Substitutions at the interface between a nanobody and a KH domain from a Granulicella species

The binder covers a face of the target where a helix rich in arginine lies beside a strand that carries an acidic residue, with isoleucines exposed between the charges. The target is the KH domain-containing protein from a bacterium of the genus Granulicella, and the sequence below may be one domain of it. KH domains are best known for binding single-stranded nucleic acids. The binder is a nanobody of 116 residues. Structures and outcomes alike are computed: a model generates each interface, a score predicts its binding, and nothing here is measured.

Target sequence: MEHSKDIADAITTLIKLMVDHPEGVRVECVPITDGSSLRISVDAADIGKVIGKQGRTARSLRILVTAMGMASKQRISLDIQE

Starting nanobody: EVQLVESGGGLVQAGGSLRLSCAASGSISRIDQMGWYRQAPGKQRVVVASIYSDGDPFYSNSVKGRFTISRDNAKNTVYLQMNSLKPEDTAVYYCWLQTVYGREYWGQGTQVTVSS

Here is the predicted structure of the unmutated complex.
């Protein structure tokens, strides 16, 4: 089953396009009780770009990840590492 | 340490009302949304309602029109007004919050029992 890996790869590509330091982008998919958690790491200077004003960029990323998980019928969460 | 303190649960007859409150305290990163999940015996924990910091609410279909969620951002407190309660609303209700980073925190739960 490779849906979680495909989603992680898609998110990685998307975040690399959003940041100044794409070489610092890491996405790790970790199993949780009802699905998966995507742990996102980026360069410290890029944290603000991923979070966005009032957290709205991170909220949008979480909505997209949720939609991507619907085909596999699993909860997919997104956790941005400080 | 983040702490969520729930109150307002109890026993009520069908058709009645209850108001749940939950206050978040401690060293919390910026909160994106707060809300309520519930777990009936033998069932999975499911979302009841949530609300973003800008006041945008979400309700599950089973409670829409009967429950109202609100929040007080200054107090980091979320409220759930539960009207027209039914026996199927019987569950442990858990306060929940999620930070802009995606970190989740859960309360210990408060029992709501609706008798027929």
């Amino acid at each position: 089953m490779e849906h979680s890996k495909d989603i992680a790869d898609a998110i990685t590509t998307l975040i690399k396009l959003m940041v100044d330091h794409p070489e610092g982008v890491r996405v790790e998919c970790v199993p949780i009780t009802d699905g998966s958690s995507l742990r996102i790491s980026v360069d410290a200077a890029d944290i603000g770009k991923v979070i966005g004003k009032q957290g709205r960029t991170a909220r949008s990323l979480r909505i997209l990840v949720t939609a991507m998980g619907m085909a596999s019928k699993q909860r997919i969460s997104l956790d941005i590492q400080e | 340490e983040v702490q969520l303190v729930e109150s307002g649960g109890g026993l009520v007859q069908a058709g009645g009302s209850l108001r749940l409150s939950c206050a978040a305290s401690g060293s919390i990163s910026r909160i994106d949304q707060m809300g309520w999940y519930r777990q009936a015996p033998g069932k999975q924990r499911v979302v009841v309602a949530s609300i973003y910091s800008d006041g945008d609410p979400f309700y599950s279909n089973s409670v829409k029109g009967r429950f109202t969620i609100s929040r007080d951002n200054a107090k980091n407190t979320v409220y759930l007004q539960m009207n027209s309660l039914k026996p199927e609303d019987t569950a442990v209700y858990y306060c929940w919050l999620q930070t802009v980073y995606g970190r989740e925190y859960w309360g210990q739960g408060t029992q709501v029992t609706v008798s027929s």

Residues are numbered sequentially along each chain, not by an antibody scheme. In the starting model, the binder's Asp32 (CDR1) forms salt bridges with target Arg59 and Arg62, and its Asp54 (CDR2) does so with target Arg56 and Arg59. Tyr52 (CDR2) lies against Arg59. In CDR3, Val100 and Tyr101 meet the isoleucines, Arg103 pairs with target Asp79, and Glu104 pairs with target Arg75. Each step below is compared with the incumbent, the best design at that point.

Step 1. The substitution is E104N, in CDR3. Glu104 forms a salt bridge with target Arg75. By the score the variant is level with the incumbent, which stays. Asn104 makes no lasting contact with the target. Asparagine has no charge to offer Arg75, so this salt bridge probably adds little to the predicted binding.

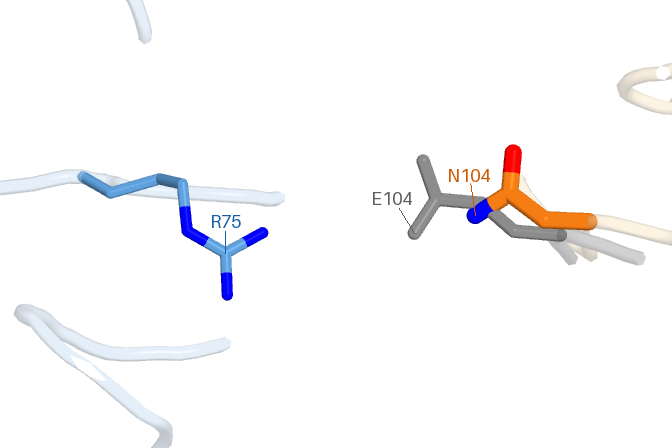
Close-up of E104N with target Arg75; the old side chain is gray, the new one orange and the target blue. Here and below, any dashes link polar atoms that lie close in one sampled model; some don't hold up in repeat predictions, and the text doesn't count them.

Step 2. D32E alters CDR1, where Asp32 bridges target Arg59 and Arg62. The variant is inferior by the score, and Asp32 is kept. The model settles on no interface reliable enough to read contacts from. Because the charge is unchanged, the extra length of glutamate is the likelier problem here.

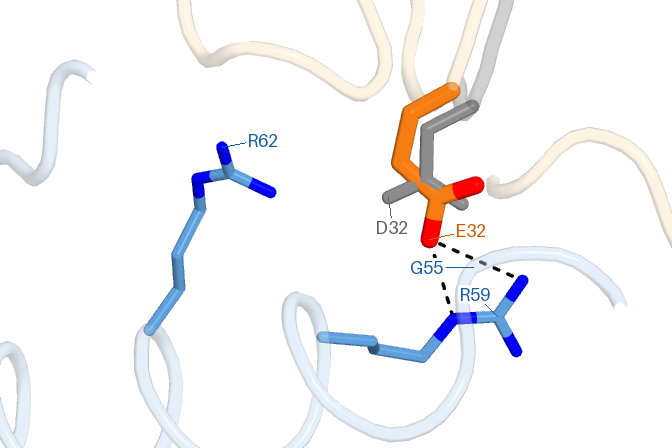
Close-up of D32E with target Gly55, Arg59 and Arg62.

Step 3. In F58Y, the residue replaced sits late in CDR2 and has no stable contact with the target. The score separates the two designs by next to nothing, and the incumbent stands. Tyr58 finds no partner either, so the added hydroxyl probably has nothing on the target to act on.

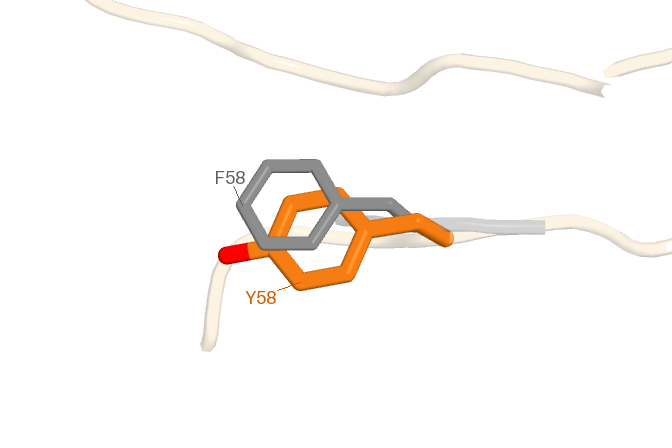
Close-up of F58Y, with no target residue close enough to be drawn.

Step 4. Y52E replaces a CDR2 tyrosine that lies against target Arg59. Neither design is superior by the score, and Tyr52 remains. Glu52 still rests on Arg59 and adds a salt bridge to it, while the binder's Asp54 loses its own bridge to the same arginine. The two acids probably compete for one positive charge, leaving little net gain.

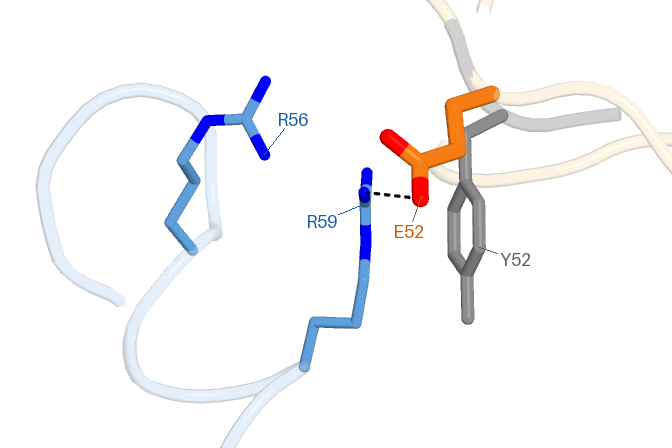
Close-up of Y52E with target Arg56 and Arg59.

Step 5. Three substitutions arrive together: D32E/S53R/Y101F. Asp32 bridges Arg59 and Arg62, and Ser53 (CDR2) only grazes Arg59. Tyr101 covers target Ile51, Ile80 and Glu82, and also shares a backbone-to-backbone hydrogen bond with Ile80. The combination is inferior by the score and is not carried forward. No trustworthy arrangement emerges at any of the three positions. D32E is also inferior alone, but the shares of S53R and Y101F cannot be separated.

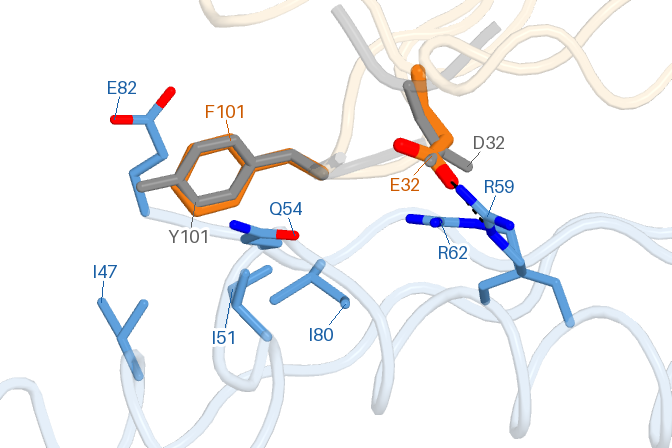
Close-up of Y101F and D32E with target Ile47, Ile51, Gln54, Arg59, Arg62, Ile80 and Glu82.

Step 6. T99I/Y101K/R103Y rewrites much of CDR3. Thr99 has only slight contact with target Arg62, Tyr101 covers Ile51, Ile80 and Glu82, and Arg103 forms a salt bridge with Asp79. This variant is far inferior by the score, so all three original residues stay. The modelled interface is too uncertain to interpret. Tyrosine at 103 cannot supply the positive charge that faces Asp79, which may contribute, though the three changes remain entangled.

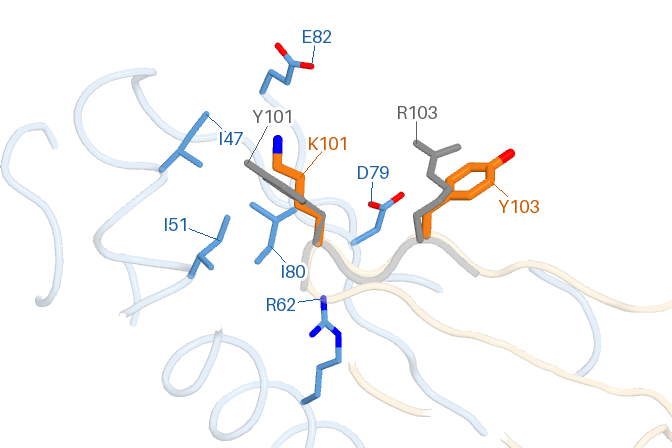
Close-up of Y101K and R103Y with target Ile47, Ile51, Arg62, Asp79, Ile80 and Glu82.

Step 7. V100L enlarges a CDR3 side chain that lies against target Ile51 and Gly55, while its backbone hydrogen-bonds to Arg62. The score puts the variant on a par with the incumbent, which is retained. Leu100 keeps Gly55 and the Arg62 hydrogen bond but gives up Ile51. Elsewhere, the binder's Tyr37 reaches Arg75 and the backbone of Tyr101 bonds to Arg62, while salt bridges are lost from Asp32 to Arg62, Asp54 to Arg56 and Arg103 to Asp79. These gains and losses may roughly cancel.

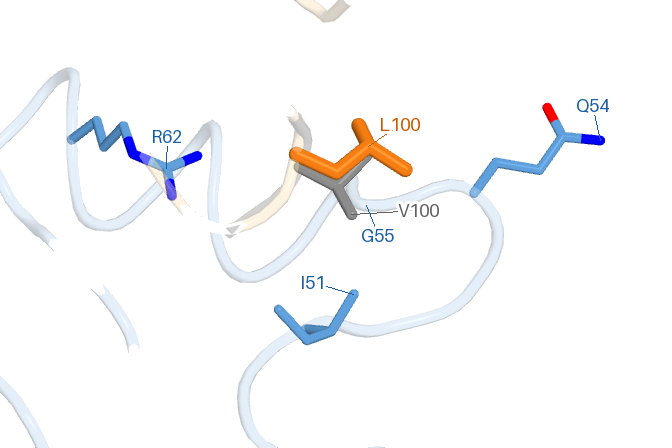
Close-up of V100L with target Ile51, Gln54, Gly55 and Arg62.

Step 8. T99V changes the CDR3 threonine that lightly touches target Arg62. The variant is far superior by the score and becomes the incumbent, so Val99 is carried forward. The backbone of Val99 now hydrogen-bonds to Arg62, as does that of Gly102; the binder's Gln44 meets target Asp34, and Tyr101 reaches Ile47. In exchange, Asp32 loses Arg62, Asp54 loses Arg56 and Val100 loses Gly55. Valine is less polar than threonine, but its side chain gains no listed contact, so the contacts do not fully explain the size of the gain.

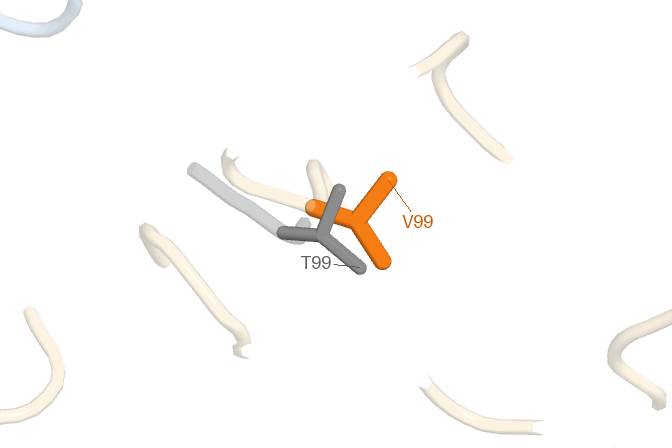
Close-up of T99V, with no target residue close enough to be drawn.

Step 9. Y52P/R103V/E104D spans CDR2 and CDR3. Tyr52 lies against Arg59, Arg103 meets Asp79 through both its side chain and a backbone hydrogen bond, and Glu104 bridges Arg75. By the score the triple variant is far inferior, and the incumbent with Val99 holds. None of the new contacts can be read with confidence. Valine removes the positive charge opposite Asp79, a plausible part of the loss, but no single change can be blamed.

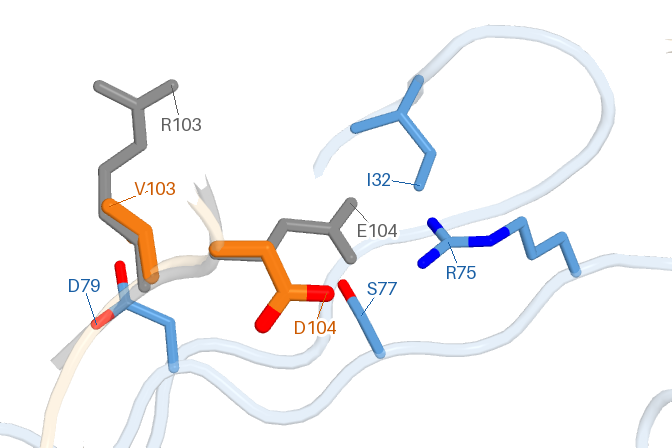
Close-up of E104D and R103V with target Ile32, Arg75, Ser77 and Asp79, the variant laid onto the earlier design's pose.

Step 10. D32S/S53Y/V100T touches all three CDRs. Asp32 bridges Arg59, Ser53 grazes the same arginine, and Val100 lies against Ile51 with a backbone hydrogen bond to Arg62. Far inferior by the score, the variant is set aside. The binder is modelled in a different pose, with Ser32 just reaching Asp79, Tyr53 lacking a stable partner and Thr100 lightly touching Arg39 and Asp79. Serine cannot replace the negative charge facing Arg59, which may matter, although the substitutions are not separated.

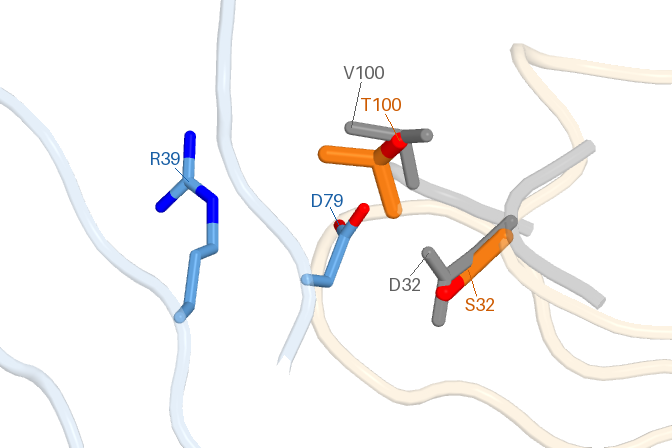
Close-up of V100T and D32S with target Arg39 and Asp79, the old binder laid onto the new pose.

Step 11. Y101L acts on the CDR3 residue that covers target Ile47, Ile51 and Glu82. The variant is far superior by the score, and Leu101 joins Val99 in the new incumbent. Leu101 keeps those three contacts and adds Ile80, while Val100 no longer touches Ile51. A flexible aliphatic side chain probably suits this cluster of isoleucines better than a tyrosine ring with its polar hydroxyl.

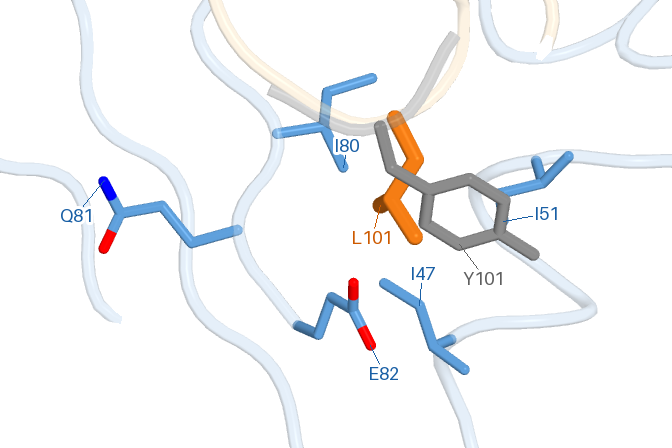
Close-up of Y101L with target Ile47, Ile51, Ile80, Gln81 and Glu82.

Step 12. S53E places an acid in CDR2 where serine only brushes target Arg59. The score finds the variant about equal, and Ser53 stays. Glu53 touches Arg59 no more firmly than serine does, though the binder's Arg30 now rests on Gln54. With Asp32 and Asp54 already bridging Arg59, another acid nearby probably adds little.

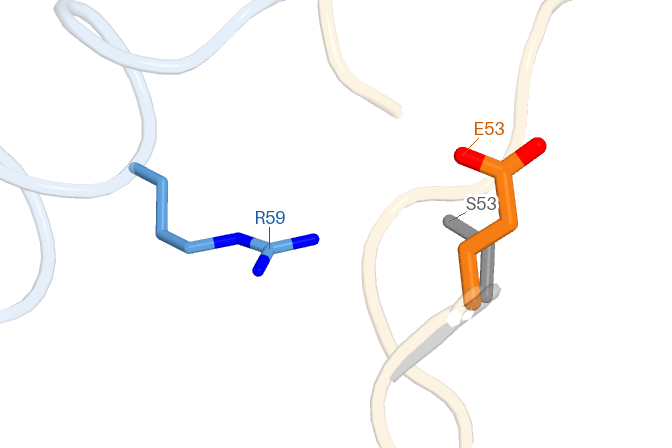
Close-up of S53E with target Arg59.

Step 13. R30A/Y52H/V100D is another change across all three CDRs. Arg30 lightly touches Gln54 and Gly55, Tyr52 lies against Arg59, and the backbone of Val100 hydrogen-bonds to Arg62. The result is far inferior by the score, and nothing is kept. The model offers no dependable contacts for the new residues. Aspartate puts a charge where a nonpolar side chain stood, a possible cause that this combination cannot isolate.

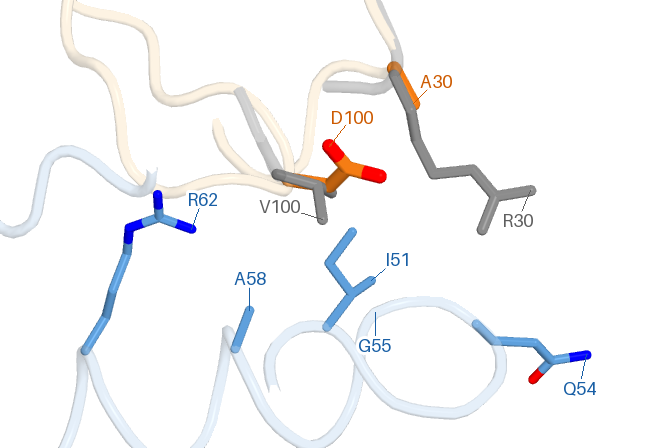
Close-up of V100D and R30A with target Ile51, Gln54, Gly55, Ala58 and Arg62, the variant laid onto the earlier design's pose.

Step 14. G102R replaces a CDR3 glycine whose backbone hydrogen-bonds to Arg62 and, backbone to backbone, to Ile80. This single substitution is far inferior by the score, and Gly102 remains. The predicted interface loses its definition. Arginine is much larger than glycine, so its bulk probably disturbs a place where the chain runs close to the target.

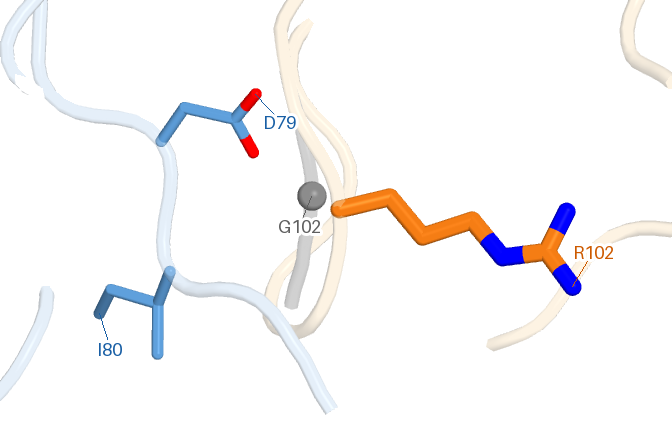
Close-up of G102R with target Asp79 and Ile80.

Step 15. L101P alters the residue that covers Ile47, Ile51, Ile80 and Glu82. By the score it is far inferior to the incumbent, which keeps Leu101. No clear set of contacts survives. Proline's rigid ring probably restricts the loop and covers the isoleucines less well than leucine.

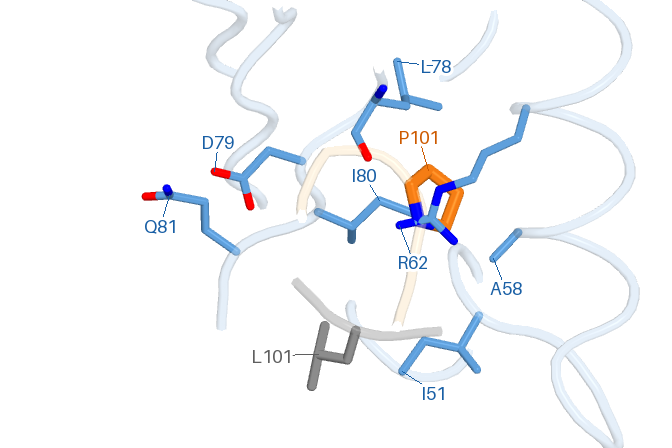
Close-up of L101P with target Ile51, Ala58, Arg62, Leu78, Asp79, Ile80 and Gln81, the variant laid onto the earlier design's pose.

Step 16. D32N/G102L/R103N combines one CDR1 change with two in CDR3. Asp32 bridges Arg59, the backbone of Gly102 bonds to Arg62 and Ile80, and Arg103 meets Asp79. Once more the variant is far inferior by the score, and the incumbent is unchanged. The pose shifts: Asn32 lies against Asp79 and hydrogen-bonds to the backbone of Leu78, Leu102 just touches Arg39, and Asn103 meets Val30 and Ile32 and bonds to the backbone of Pro31. Two charged partners are lost at once, a likely but unseparated cause.

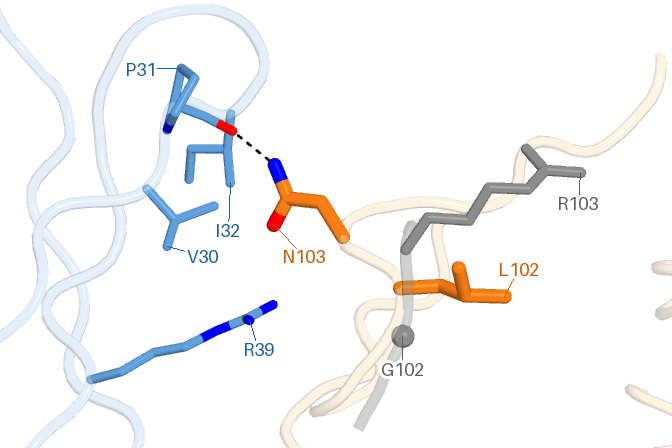
Close-up of R103N and G102L with target Val30, Pro31, Ile32 and Arg39, the old binder laid onto the new pose.

Step 17. S53E/D54E/L101V makes two changes in CDR2 and one in CDR3. Ser53 grazes Arg59, Asp54 bridges it, and Leu101 covers Ile47, Ile51, Ile80 and Glu82. The combination is superior by the score, so all three substitutions are carried forward. Glu53 still only grazes Arg59 and Glu54 keeps the salt bridge, while Val101 retains just Ile51 and Glu82. S53E alone is neutral in step 12, but D54E and L101V are not separated, and the contacts do not explain the gain.

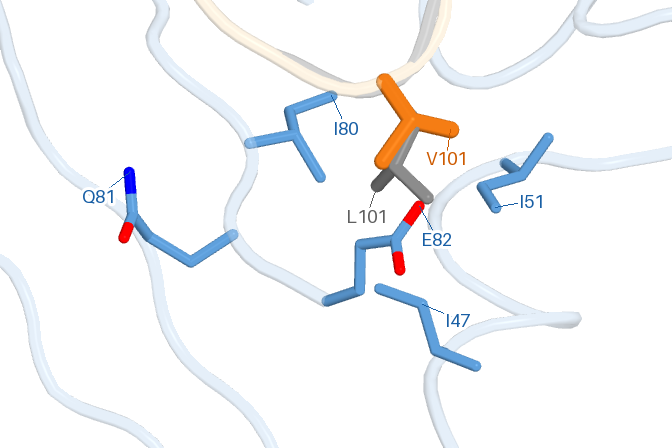
Close-up of L101V with target Ile47, Ile51, Ile80, Gln81 and Glu82.

Step 18. Y52R returns to the CDR2 residue that lies against Arg59. The variant is inferior by the score, and Tyr52 is retained. Arg52 still rests on Arg59, but the two positive charges now sit close together, and their repulsion is the probable reason.

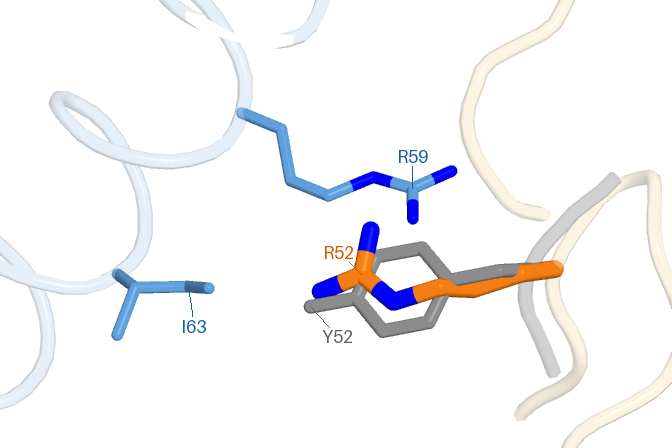
Close-up of Y52R with target Arg59 and Ile63.

Step 19. R103T shortens the CDR3 arginine that lies against Asp79 and hydrogen-bonds to it through its backbone. The variant is far inferior by the score, leaving Arg103 in place. Thr103 hardly reaches Asp79. The binder's Arg45 gains a salt bridge with target Asp34 and Val101 a backbone pairing with Ile80, but Val99 and Gly102 lose their hydrogen bonds to Arg62, and Val101 loses Ile51. Threonine is short and uncharged, so it probably cannot replace arginine beside an acid.

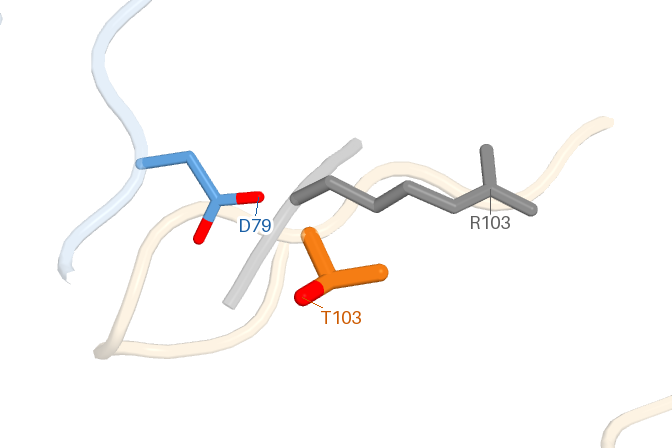
Close-up of R103T with target Asp79.

The overall best is therefore the design from step 17, which carries S53E/D54E/T99V/Y101V relative to the start. It is far superior to the starting design by the score, and its interface is modelled with confidence. Whether it binds in reality is unknown.

Final nanobody: EVQLVESGGGLVQAGGSLRLSCAASGSISRIDQMGWYRQAPGKQRVVVASIYEEGDPFYSNSVKGRFTISRDNAKNTVYLQMNSLKPEDTAVYYCWLQVVVGREYWGQGTQVTVSS

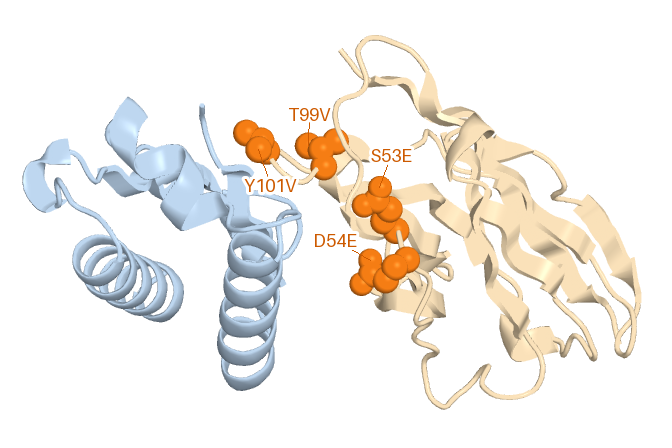
The whole final complex, with the target pale blue, the binder pale orange and the side chains that differ from the start shown as orange spheres.

The predictions favor a binder that answers this target's charges and covers its isoleucines with a compact loop. Facing target Arg59, position 32 favors aspartate: glutamate is inferior alone, and serine and asparagine appear only in losing combinations. Position 54 keeps its salt bridge as aspartate or glutamate. Position 52 accepts tyrosine or glutamate but not arginine, and position 53 tolerates serine or glutamate.

CDR3 carries the strongest effects. Valine is favored over threonine at 99, for reasons the contacts leave partly open. At 100, valine and leucine score alike. Position 101 favors an aliphatic side chain, with leucine far superior to tyrosine and valine present in the best design; proline is to be avoided. Position 102 should stay glycine, since arginine there is far inferior. Position 103 favors arginine beside target Asp79, as threonine alone is far inferior and every other replacement sits in a losing combination. The Glu104 salt bridge with Arg75 looks dispensable, at least in the starting design, where asparagine does as well.